Target, a YolD-like family protein from Staphylococcus cohnii: MERPILSEDQLNELNDTLVYKMFHDPSLTVSYYKDGYIENVEGIIHKVGDLEECLYIHVEDELRKISLMDIVDIK

Starting binder, an antibody Fv: VH: QVQLQESGGGLVNLGGSMTLSCVASGFTFSDHLMSWVRQTPEKTLELVAAINKDGKYKYYPDTLKGRVTISRDNAKKTLYLQMSSLNFEDTALYYCARDNGEILAMDYWGQGTTVTVSS VL: DIELTQSPPSLPVSLGDQVSISCRSSQSISKLFQNYVLHWYLQKPGQSPKLVIYKLSNRASGVPDRFSGSGSGTDFTLKISRVAAEDLGLYFCSQMSQIPLTFGSGTKLEIK

Backbone model:
């Protein structure tokens, strides 16, 4: 499939959800676009990277890096 | 009309403990994230603690972890801050603040309660 | 931690002036889904802070349209066209793009 294009309202909702999670509830499930597919990953927020605009999450014992541009949903 | 009223401040000895309270009115308290922010004598603002709507998740800066506790009683529309092992750097005006629902922007702040740590 | 340095620390003005207050971060502030999580507060003399601008450029409820916010990266600006007496006081920026939430060093807007 092609990369989903999110509306301004969807982007605002993702922003609000991510900030809430970072501050109060760091556990999350991220749905993101990768090579034609939507993948889900469950983990604990580590940080948001400044220069690359990426979300870093702990998945089991590994640190996973996900571009914010690839994220389509956060739960 | 939104109102937040802090209490419980005063003089406290070095190493002592105290509990601050904040009573809310004029809005649905349980719908809002709440925080404590302090303003030093130099007018610097610092986040002390924050708590989500149901009180399940709490946030503290690393420098304060282990000696501060935030809690809320939604039935009493009251926010609490417990502090222990107080030092001179804790002398400040402590505000209770509510989130505007848009990304932890604190739209209403109380009048504050002053904590003064002395030897 | 992201340090937010405001300039100038004190800004004398005449009523009706157009003014700009700068907030500079020690690190670039990332957009979170096209949004900068940068807010502005005003603390009038003898009062508690009040929200003026949230998420870079959105005016809080009851804030007149003479207030506007802008910026990117490390440089953010609050502009006030035609300063009024009720605009005087201490302005703070804040960021929530990275933990911990931090506040700026403050800018005092006062009459010349």
């Amino acid at each position: 499939m092609e990369r989903p294009i999110l509306s301004e309202d969807q982007l605002n909702e993702l922003n609000d959800t991510l900030v809430y999670k970072m501050f109060h509830d760091p556990s999350l499930t991220v749905s993101y676009y990768k090579d034609g597919y939507i993948e889900n990953v469950e983990g604990i927020i580590h940080k948001v990277g400044d220069l690359e605009e990426c979300l870093y999450i702990h998945v089991e014992d590994e640190l996973r890096k996900i571009s914010l541009m690839d994220i389509v949903d956060i739960k | 009309q939104v109102q937040l009223q802090e209490s419980g401040g005063g003089l406290v000895n070095l190493g002592g403990s105290m509990t601050l309270s904040c009573v809310a009115s004029g809005f649905t308290f349980s719908d809002h994230l709440m925080s404590w922010v302090r303003q030093t004598p130099e007018k610097t603002l610092e986040l002390v603690a924050a708590i989500n709507k149901d009180g399940k998740y709490k946030y503290y800066p690393d420098t304060l972890k282990g000696r501060v506790t935030i809690s809320r009683d939604n039935a009493k529309k009251t926010l609490y801050l417990q502090m222990s092992s107080l030092n001179f750097e804790d002398t400040a005006l402590y505000y209770c603040a509510r989130d505007n629902g848009e990304i932890l922007a604190m739209d209403y702040w109380g009048q504050g309660t002053t904590v003064t740590v002395s030897s | 931690d992201i340090e937010l340095t405001q300039s100038p620390p004190s800004l004398p003005v005449s009523l009706g002036d157009q003014v700009s207050i700068s907030c500079r971060s020690s690190q670039s502030i990332s957009k979170l889904f096209q949004n900068y999580v940068l807010h502005w507060y005003l603390q009038k003399p003898g009062q508690s802070p009040k929200l003026v601008i949230y998420k870079l450029s959105n005016r809080a409820s009851g804030v007149p349209d003479r207030f506007s916010g802008s910026g990117s990266g490390t440089d953010f600006t609050l502009k006030i066209s035609r300063v009024a007496a009720e605009d005087l006081g201490l302005y703070f920026c804040s960021q929530m793009s990275q933990i911990p939430l931090t506040f700026g060093s403050g800018t005092k807007l006062e009459i010349k």

The site lies mainly along a target helix running from Leu11 to His24, which mixes hydrophobic residues with polar and acidic ones. Beside it are Val48 and the loop from Gly49 to Glu53, along with Leu68, Ile71 and Ile74. Binder residues carry H: or L: for the heavy or light chain and are numbered sequentially along each chain, not by an antibody scheme. Residues without a prefix belong to the target.

All structures and binding outcomes here come from computation, not measurement. Each mutant is built on the best design so far, called the incumbent, and compared with it. The first incumbent is the starting antibody, which the model cannot place reliably on the target.

The first mutant is L:Lys31Ser, in CDR-L1. On this prediction, the edit would make binding weaker. It trades a long, positively charged side chain for a small hydroxyl. Losing a positive charge could be unhelpful near an acidic site, but neither version has a dependable pose, so that is only a guess. L:Lys31 stays.

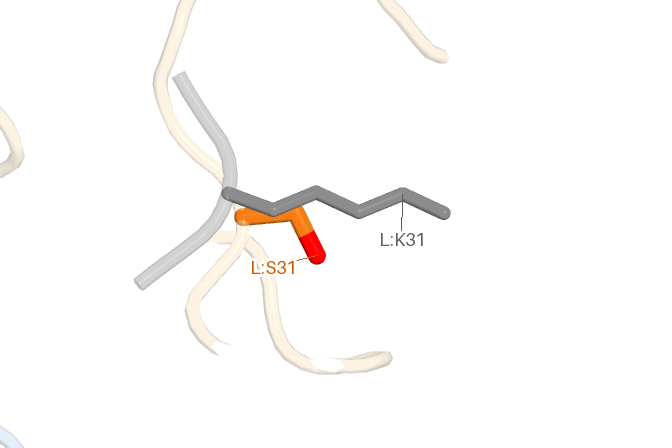
L:Lys31Ser, with the old binder laid onto the new pose and no target residue near enough to draw; in the close-ups, old side chains are gray, new ones orange and target residues blue. Throughout, dashed lines are the polar contacts of just the one model drawn; the text goes by what most predictions agree on, which may be fewer bonds.

Where L:Asn35Leu is made, further along CDR-L1, predicted affinity slips. A polar amide becomes a hydrophobic side chain of similar size. The antibody still finds no settled position, so there are no contacts to explain the decline, and the edit is dropped.

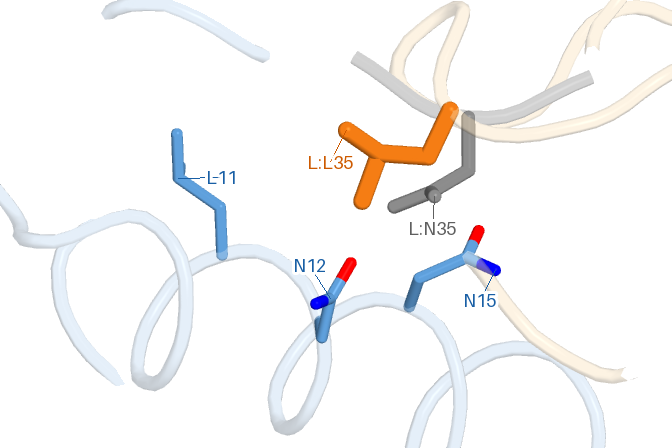
L:Asn35Leu, with the target's Leu11, Asn12 and Asn15.

In the model, H:Asn52Val in CDR-H2 renders the binder less sticky toward the target. Valine branches close to the backbone and lacks the hydrogen-bonding ability of asparagine. With the pose uncertain before and after, we cannot tell whether either difference matters. The asparagine is kept.

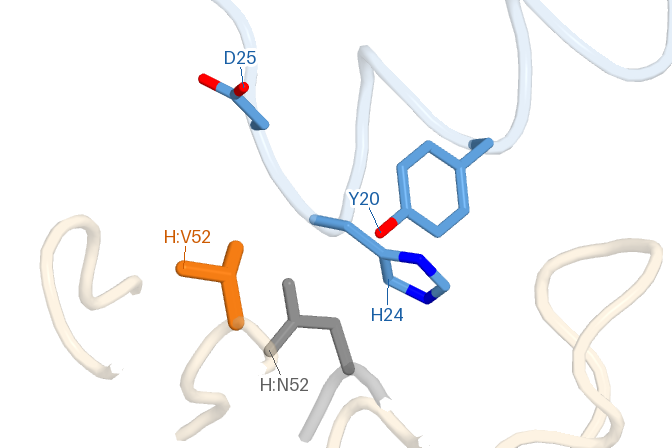
H:Asn52Val, with the target's Tyr20, His24 and Asp25.

If H:Tyr57Lys, also in CDR-H2, is tested, it is expected to come out behind the incumbent. An aromatic ring gives way to a flexible, charged chain, and the placement remains unresolved. Added positive charge is evidently not enough here, even against a site with several acidic residues.

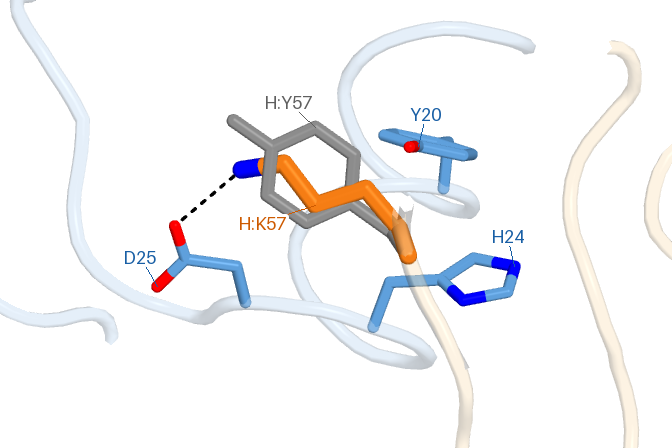
H:Tyr57Lys, with the old binder laid onto the new pose and the target's Tyr20, His24 and Asp25 drawn.

Computationally, the binder carrying H:Ile103His + L:Lys55Ser binds unfavorably compared with the incumbent. The pair makes a hydrophobic position in CDR-H3 more polar and removes a charge from CDR-L2. No trustworthy pose emerges, and the cost cannot be divided between the edits. Both original residues remain.

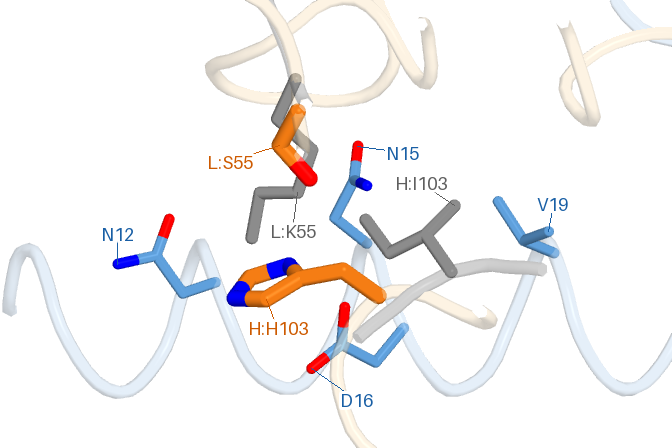
H:Ile103His + L:Lys55Ser, with the target's Asn12, Asn15, Asp16 and Val19.

The binder with H:Asn52Ser + L:Gln27Arg + L:Asn35Thr is predicted to underperform the incumbent. Two amides become short hydroxyl side chains, while CDR-L1 gains a positive charge. The model again fails to settle on a complex, so the result speaks only to this combination, which is discarded.

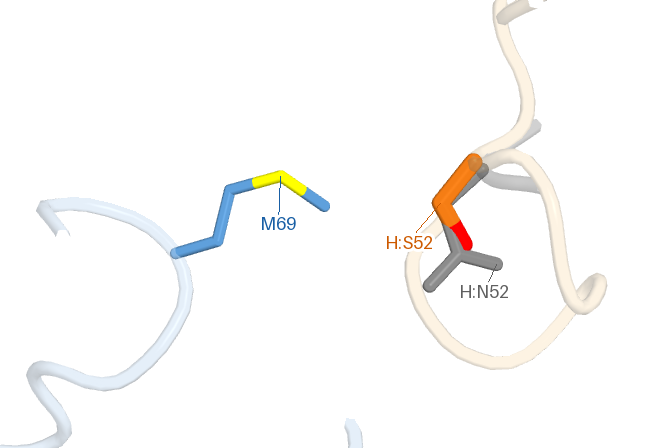
H:Asn52Ser, with the old binder laid onto the new pose and the target's Met69 drawn.

By the calculation, H:Asn52Leu + L:Val37Gln + L:Ser97Asp would weaken binding. These edits add hydrophobic surface to CDR-H2, an amide to CDR-L1 and a negative charge to CDR-L3, with no reliable contacts to interpret. Every mutant replacing H:Asn52 has now fallen behind, although only the valine was tried alone.

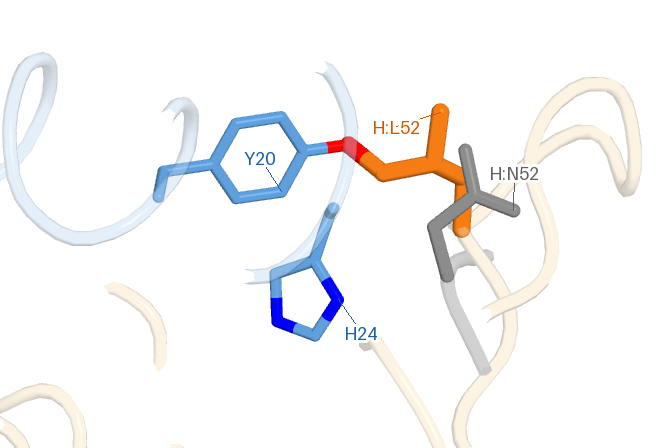
H:Asn52Leu, with the target's Tyr20 and His24.

Where L:Phe33Leu + L:Ser97Arg is introduced, modelled affinity falls. CDR-L1 loses an aromatic ring, and CDR-L3 gains a bulky positive side chain. The pose is still undetermined and offers no explanation, so the starting antibody remains the incumbent.

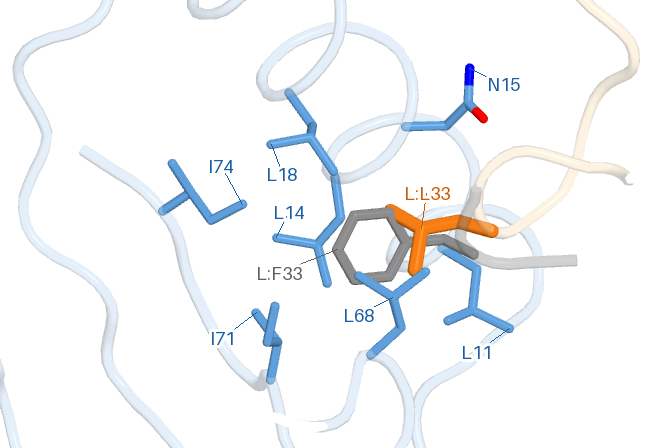
L:Phe33Leu, with the target's Leu11, Leu14, Asn15, Leu18, Leu68, Ile71 and Ile74.

In the prediction, H:Glu102Lys + L:Ser30Ile + L:Asn35Ile makes the binder far stickier toward the target, and a well-defined pose appears. In CDR-L1, L:Ile30 rests against Val48, Gly49 and Glu53, while L:Ile35 lies against Asn12 and Asn15 on the helix. In CDR-H3, H:Lys102 just grazes Asp16. Between the two isoleucines, the unchanged L:Phe33 sits among Leu11, Leu14, Asn15, Leu18, Leu68, Ile71 and Ile74.

Plausibly, the isoleucines supply packing surface on either side of that ring, and the charge reversal removes repulsion from the acidic part of the helix. No edit can take the credit alone. Leucine by itself at L:35 was unfavorable, so simply making that position hydrophobic is not a sufficient explanation. All three edits pass into the new incumbent.

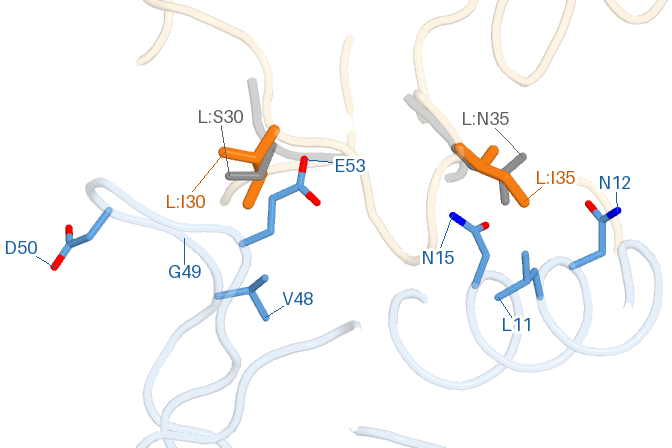
L:Ser30Ile + L:Asn35Ile, with target residues including Asn12, Asn15, Val48, Gly49 and Glu53.

If L:Ile30Glu + L:Phe33Leu is put to the test, it is predicted to finish far behind the incumbent. The defined pose is lost. L:Ile30 had been lying against Val48, Gly49 and Glu53, where a glutamate would bring negative charge to an already acidic loop. L:Phe33 had occupied the hydrophobic pocket, where leucine offers less surface. Either could do harm, and this mutant cannot separate them. Neither is kept.

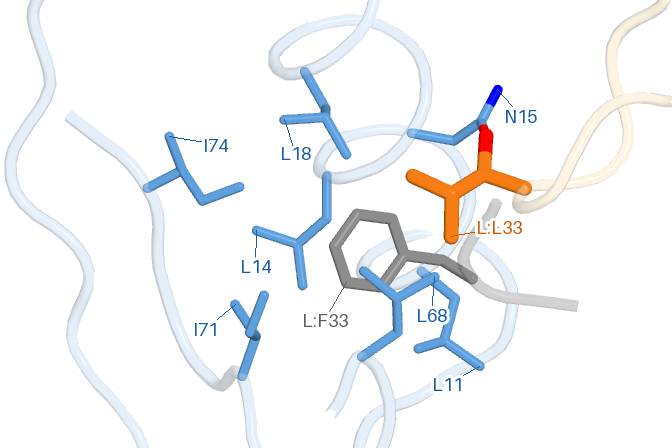
L:Phe33Leu, with the target's Leu11, Leu14, Leu18, Leu68, Ile71 and Ile74 among the residues drawn.

Computationally, the binder carrying L:Phe33Ser compares very unfavorably with the incumbent. This single edit is enough to leave the complex without a stable placement. The phenylalanine ring had bridged leucines of the helix and Leu68, Ile71 and Ile74. Serine is too short and polar to do that, and probably leaves the pocket largely empty.

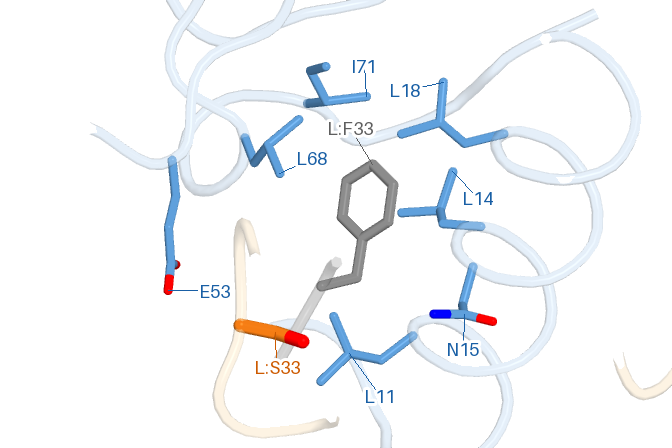
L:Phe33Ser, with the mutant laid onto the earlier design's pose and target residues including Leu11, Leu14, Leu18, Leu68 and Ile71.

The binder with L:Phe33Leu alone is expected to underperform the incumbent by a wide margin. Leucine preserves hydrophobic character, yet the pose dissolves just as it did with serine. The pocket therefore seems to need the size and flat shape of the ring as well. This edit could also account for the entire loss when it was paired with L:Ile30Glu, leaving the glutamate's own effect unknown.

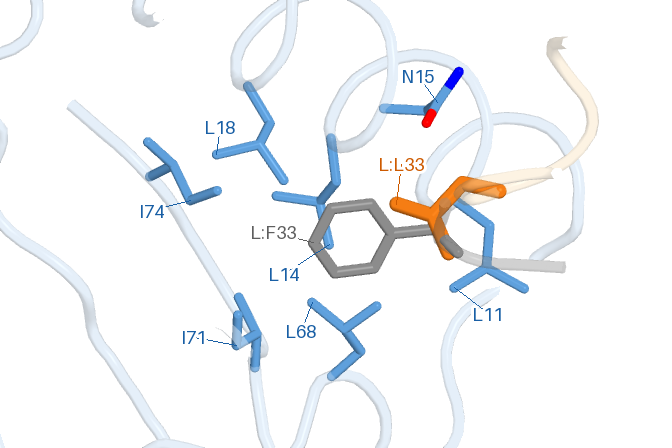
L:Phe33Leu, with the target's Leu11, Leu14, Asn15, Leu18, Leu68, Ile71 and Ile74.

On this prediction, H:Tyr57Gln would make binding much stronger. The tyrosine had pressed against His24 and Pro26, just past the end of the helix, whereas the glutamine only brushes Pro26. Elsewhere, L:Lys55 gains a hydrogen bond to Asn12.

The local contacts shrink, so they do not explain the gain. One possibility is that a slimmer, neutral side chain lets the whole antibody seat better along the helix. Lysine at this position did not help, though it was tried before there was a defined pose to refine. H:Gln57 is carried forward.

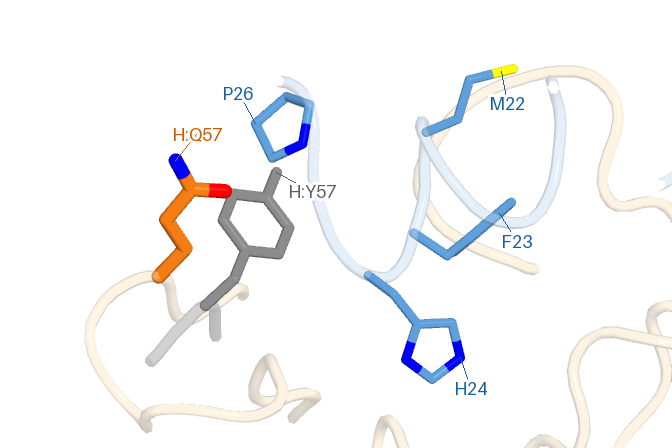
H:Tyr57Gln, with the target's Met22, Phe23, His24 and Pro26.

Where L:Phe33Leu is made in this updated incumbent, computed affinity drops steeply. The ring's contacts with the leucine and isoleucine cluster are the same going in, and once more no dependable pose survives the swap. The gain from CDR-H2 apparently cannot compensate for a poorer fit in this pocket, and L:Phe33 stays.

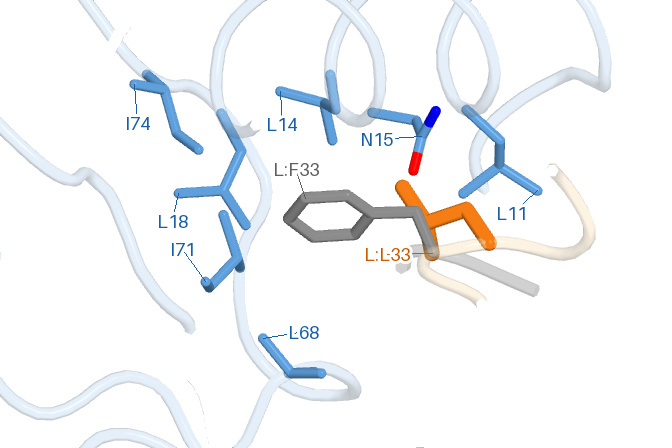
L:Phe33Leu, with target residues including Leu11, Leu14, Leu18, Leu68, Ile71 and Ile74.

As modelled, H:Gln57His + H:Leu104Thr + L:Phe33Trp leaves the binder much less sticky toward the target. Beforehand, H:Gln57 was skimming Pro26, H:Leu104 in CDR-H3 lay against Asp16 and Val19, and L:Phe33 filled its pocket. Afterward the model cannot place the antibody with confidence. Tryptophan may be too large for the pocket, threonine offers less hydrophobic surface than leucine, and histidine returns a ring to H:57. None is isolated, so these remain suspicions, and all three edits are set aside.

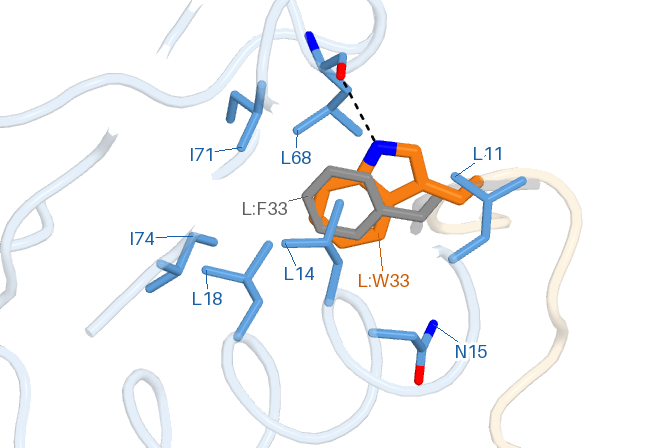
L:Phe33Trp, with the target's Leu11, Leu14, Asn15, Leu18, Leu68, Ile71 and Ile74.

If L:Ser28Lys in CDR-L1 is tested, it should, by the prediction, come out ahead of the incumbent. The serine had no consistent contact with the target. The longer lysine reaches far enough to touch Asp50 and Leu51 lightly, while L:Ile30 gives up a contact with Asp50. A positive charge probably suits this loop, which holds Asp50, Glu52 and Glu53, although no salt bridge is seen from the new residue. The edit joins the incumbent.

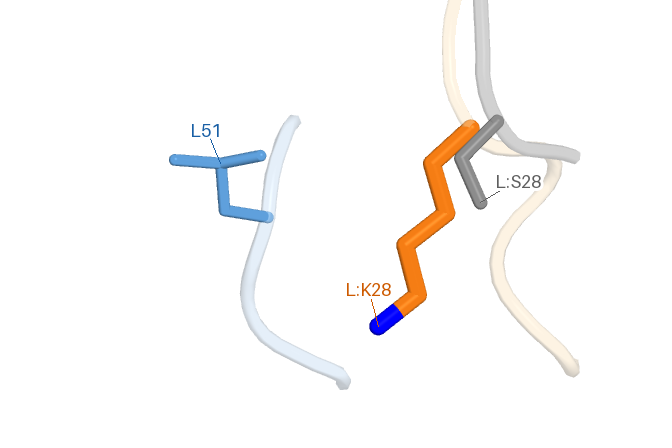
L:Ser28Lys, with the target's Leu51.

Computationally, the binder carrying L:Met96Gly + L:Ser97Thr, both in CDR-L3, binds far more favorably than the incumbent. L:Met96 had packed against Phe23, and the glycine makes only glancing contact with Val19 and Phe23. L:Thr97 keeps the serine's light touch on Met22 and Val48.

The larger changes are in CDR-H3. H:Leu104 moves from Val19 to Phe23, H:Ile103 takes up packing against Val19, and H:Lys102 gains contact with Tyr20. Removing the methionine may make room for that loop to settle along the helix, but the threonine's share cannot be separated out. Both edits are kept.

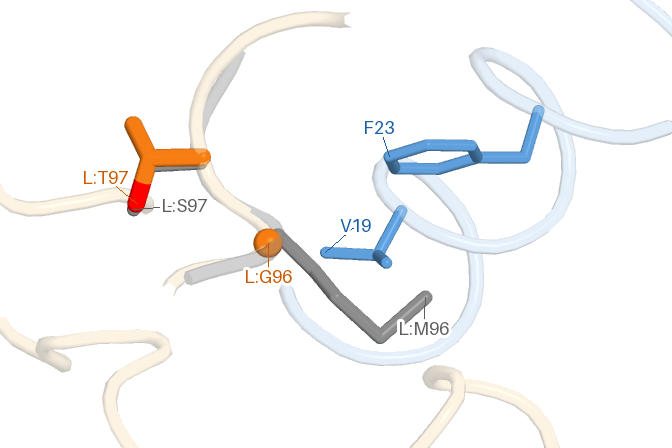
L:Met96Gly + L:Ser97Thr, with the target's Val19 and Phe23.

This mutant is the best design overall, with a confidently modelled interface and far better predicted binding than the start. It carries H:Tyr57Gln + H:Glu102Lys + L:Ser28Lys + L:Ser30Ile + L:Asn35Ile + L:Met96Gly + L:Ser97Thr.

Its sequence: VH: QVQLQESGGGLVNLGGSMTLSCVASGFTFSDHLMSWVRQTPEKTLELVAAINKDGKQKYYPDTLKGRVTISRDNAKKTLYLQMSSLNFEDTALYYCARDNGKILAMDYWGQGTTVTVSS VL: DIELTQSPPSLPVSLGDQVSISCRSSQKIIKLFQIYVLHWYLQKPGQSPKLVIYKLSNRASGVPDRFSGSGSGTDFTLKISRVAAEDLGLYFCSQGTQIPLTFGSGTKLEIK

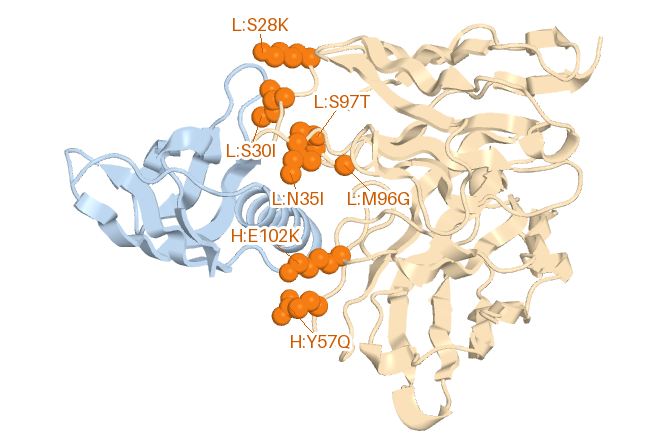
The whole final complex, with the target in pale blue, the binder in pale orange and the side chains that differ from the start as orange spheres.

For this target, the predictions most clearly favor phenylalanine at L:33, in the pocket formed by Leu11, Leu14, Leu18, Leu68, Ile71 and Ile74. Hydrophobic neighbors extend that grip in the final model: L:Ile30 against Val48 and the adjoining loop, L:Leu32 against Leu18 and Val48, and L:Ile35 against Asn12 and Asn15. Further along the helix, H:Ile103 and L:Val37 cover Val19, while H:Leu104, H:Tyr59, L:Ile99 and L:Leu101 gather around Phe23. Glycine at L:96, paired with threonine at L:97, appears to leave room for that packing.

Around these hydrophobic contacts, the predictions favor lysines facing the target's acidic patches. H:Lys102 forms a salt bridge with Glu13, and L:Lys55 forms one with Asp16 while hydrogen-bonding to Asn12. At the acidic loop, L:Lys31 lies against Glu53 and L:Lys28 hydrogen-bonds to the backbone of Leu51. Neutral amides suit CDR-H2, where H:Asn52 hydrogen-bonds to Tyr20 and H:Gln57 ends up against His24 and Asp25.

The predictions argue most strongly against shrinking L:Phe33, even to leucine, and give no encouragement to enlarging it. They also disfavor tyrosine at H:57 and, less certainly because those mutants lacked a reliable pose, replacing H:Asn52 or L:Lys31.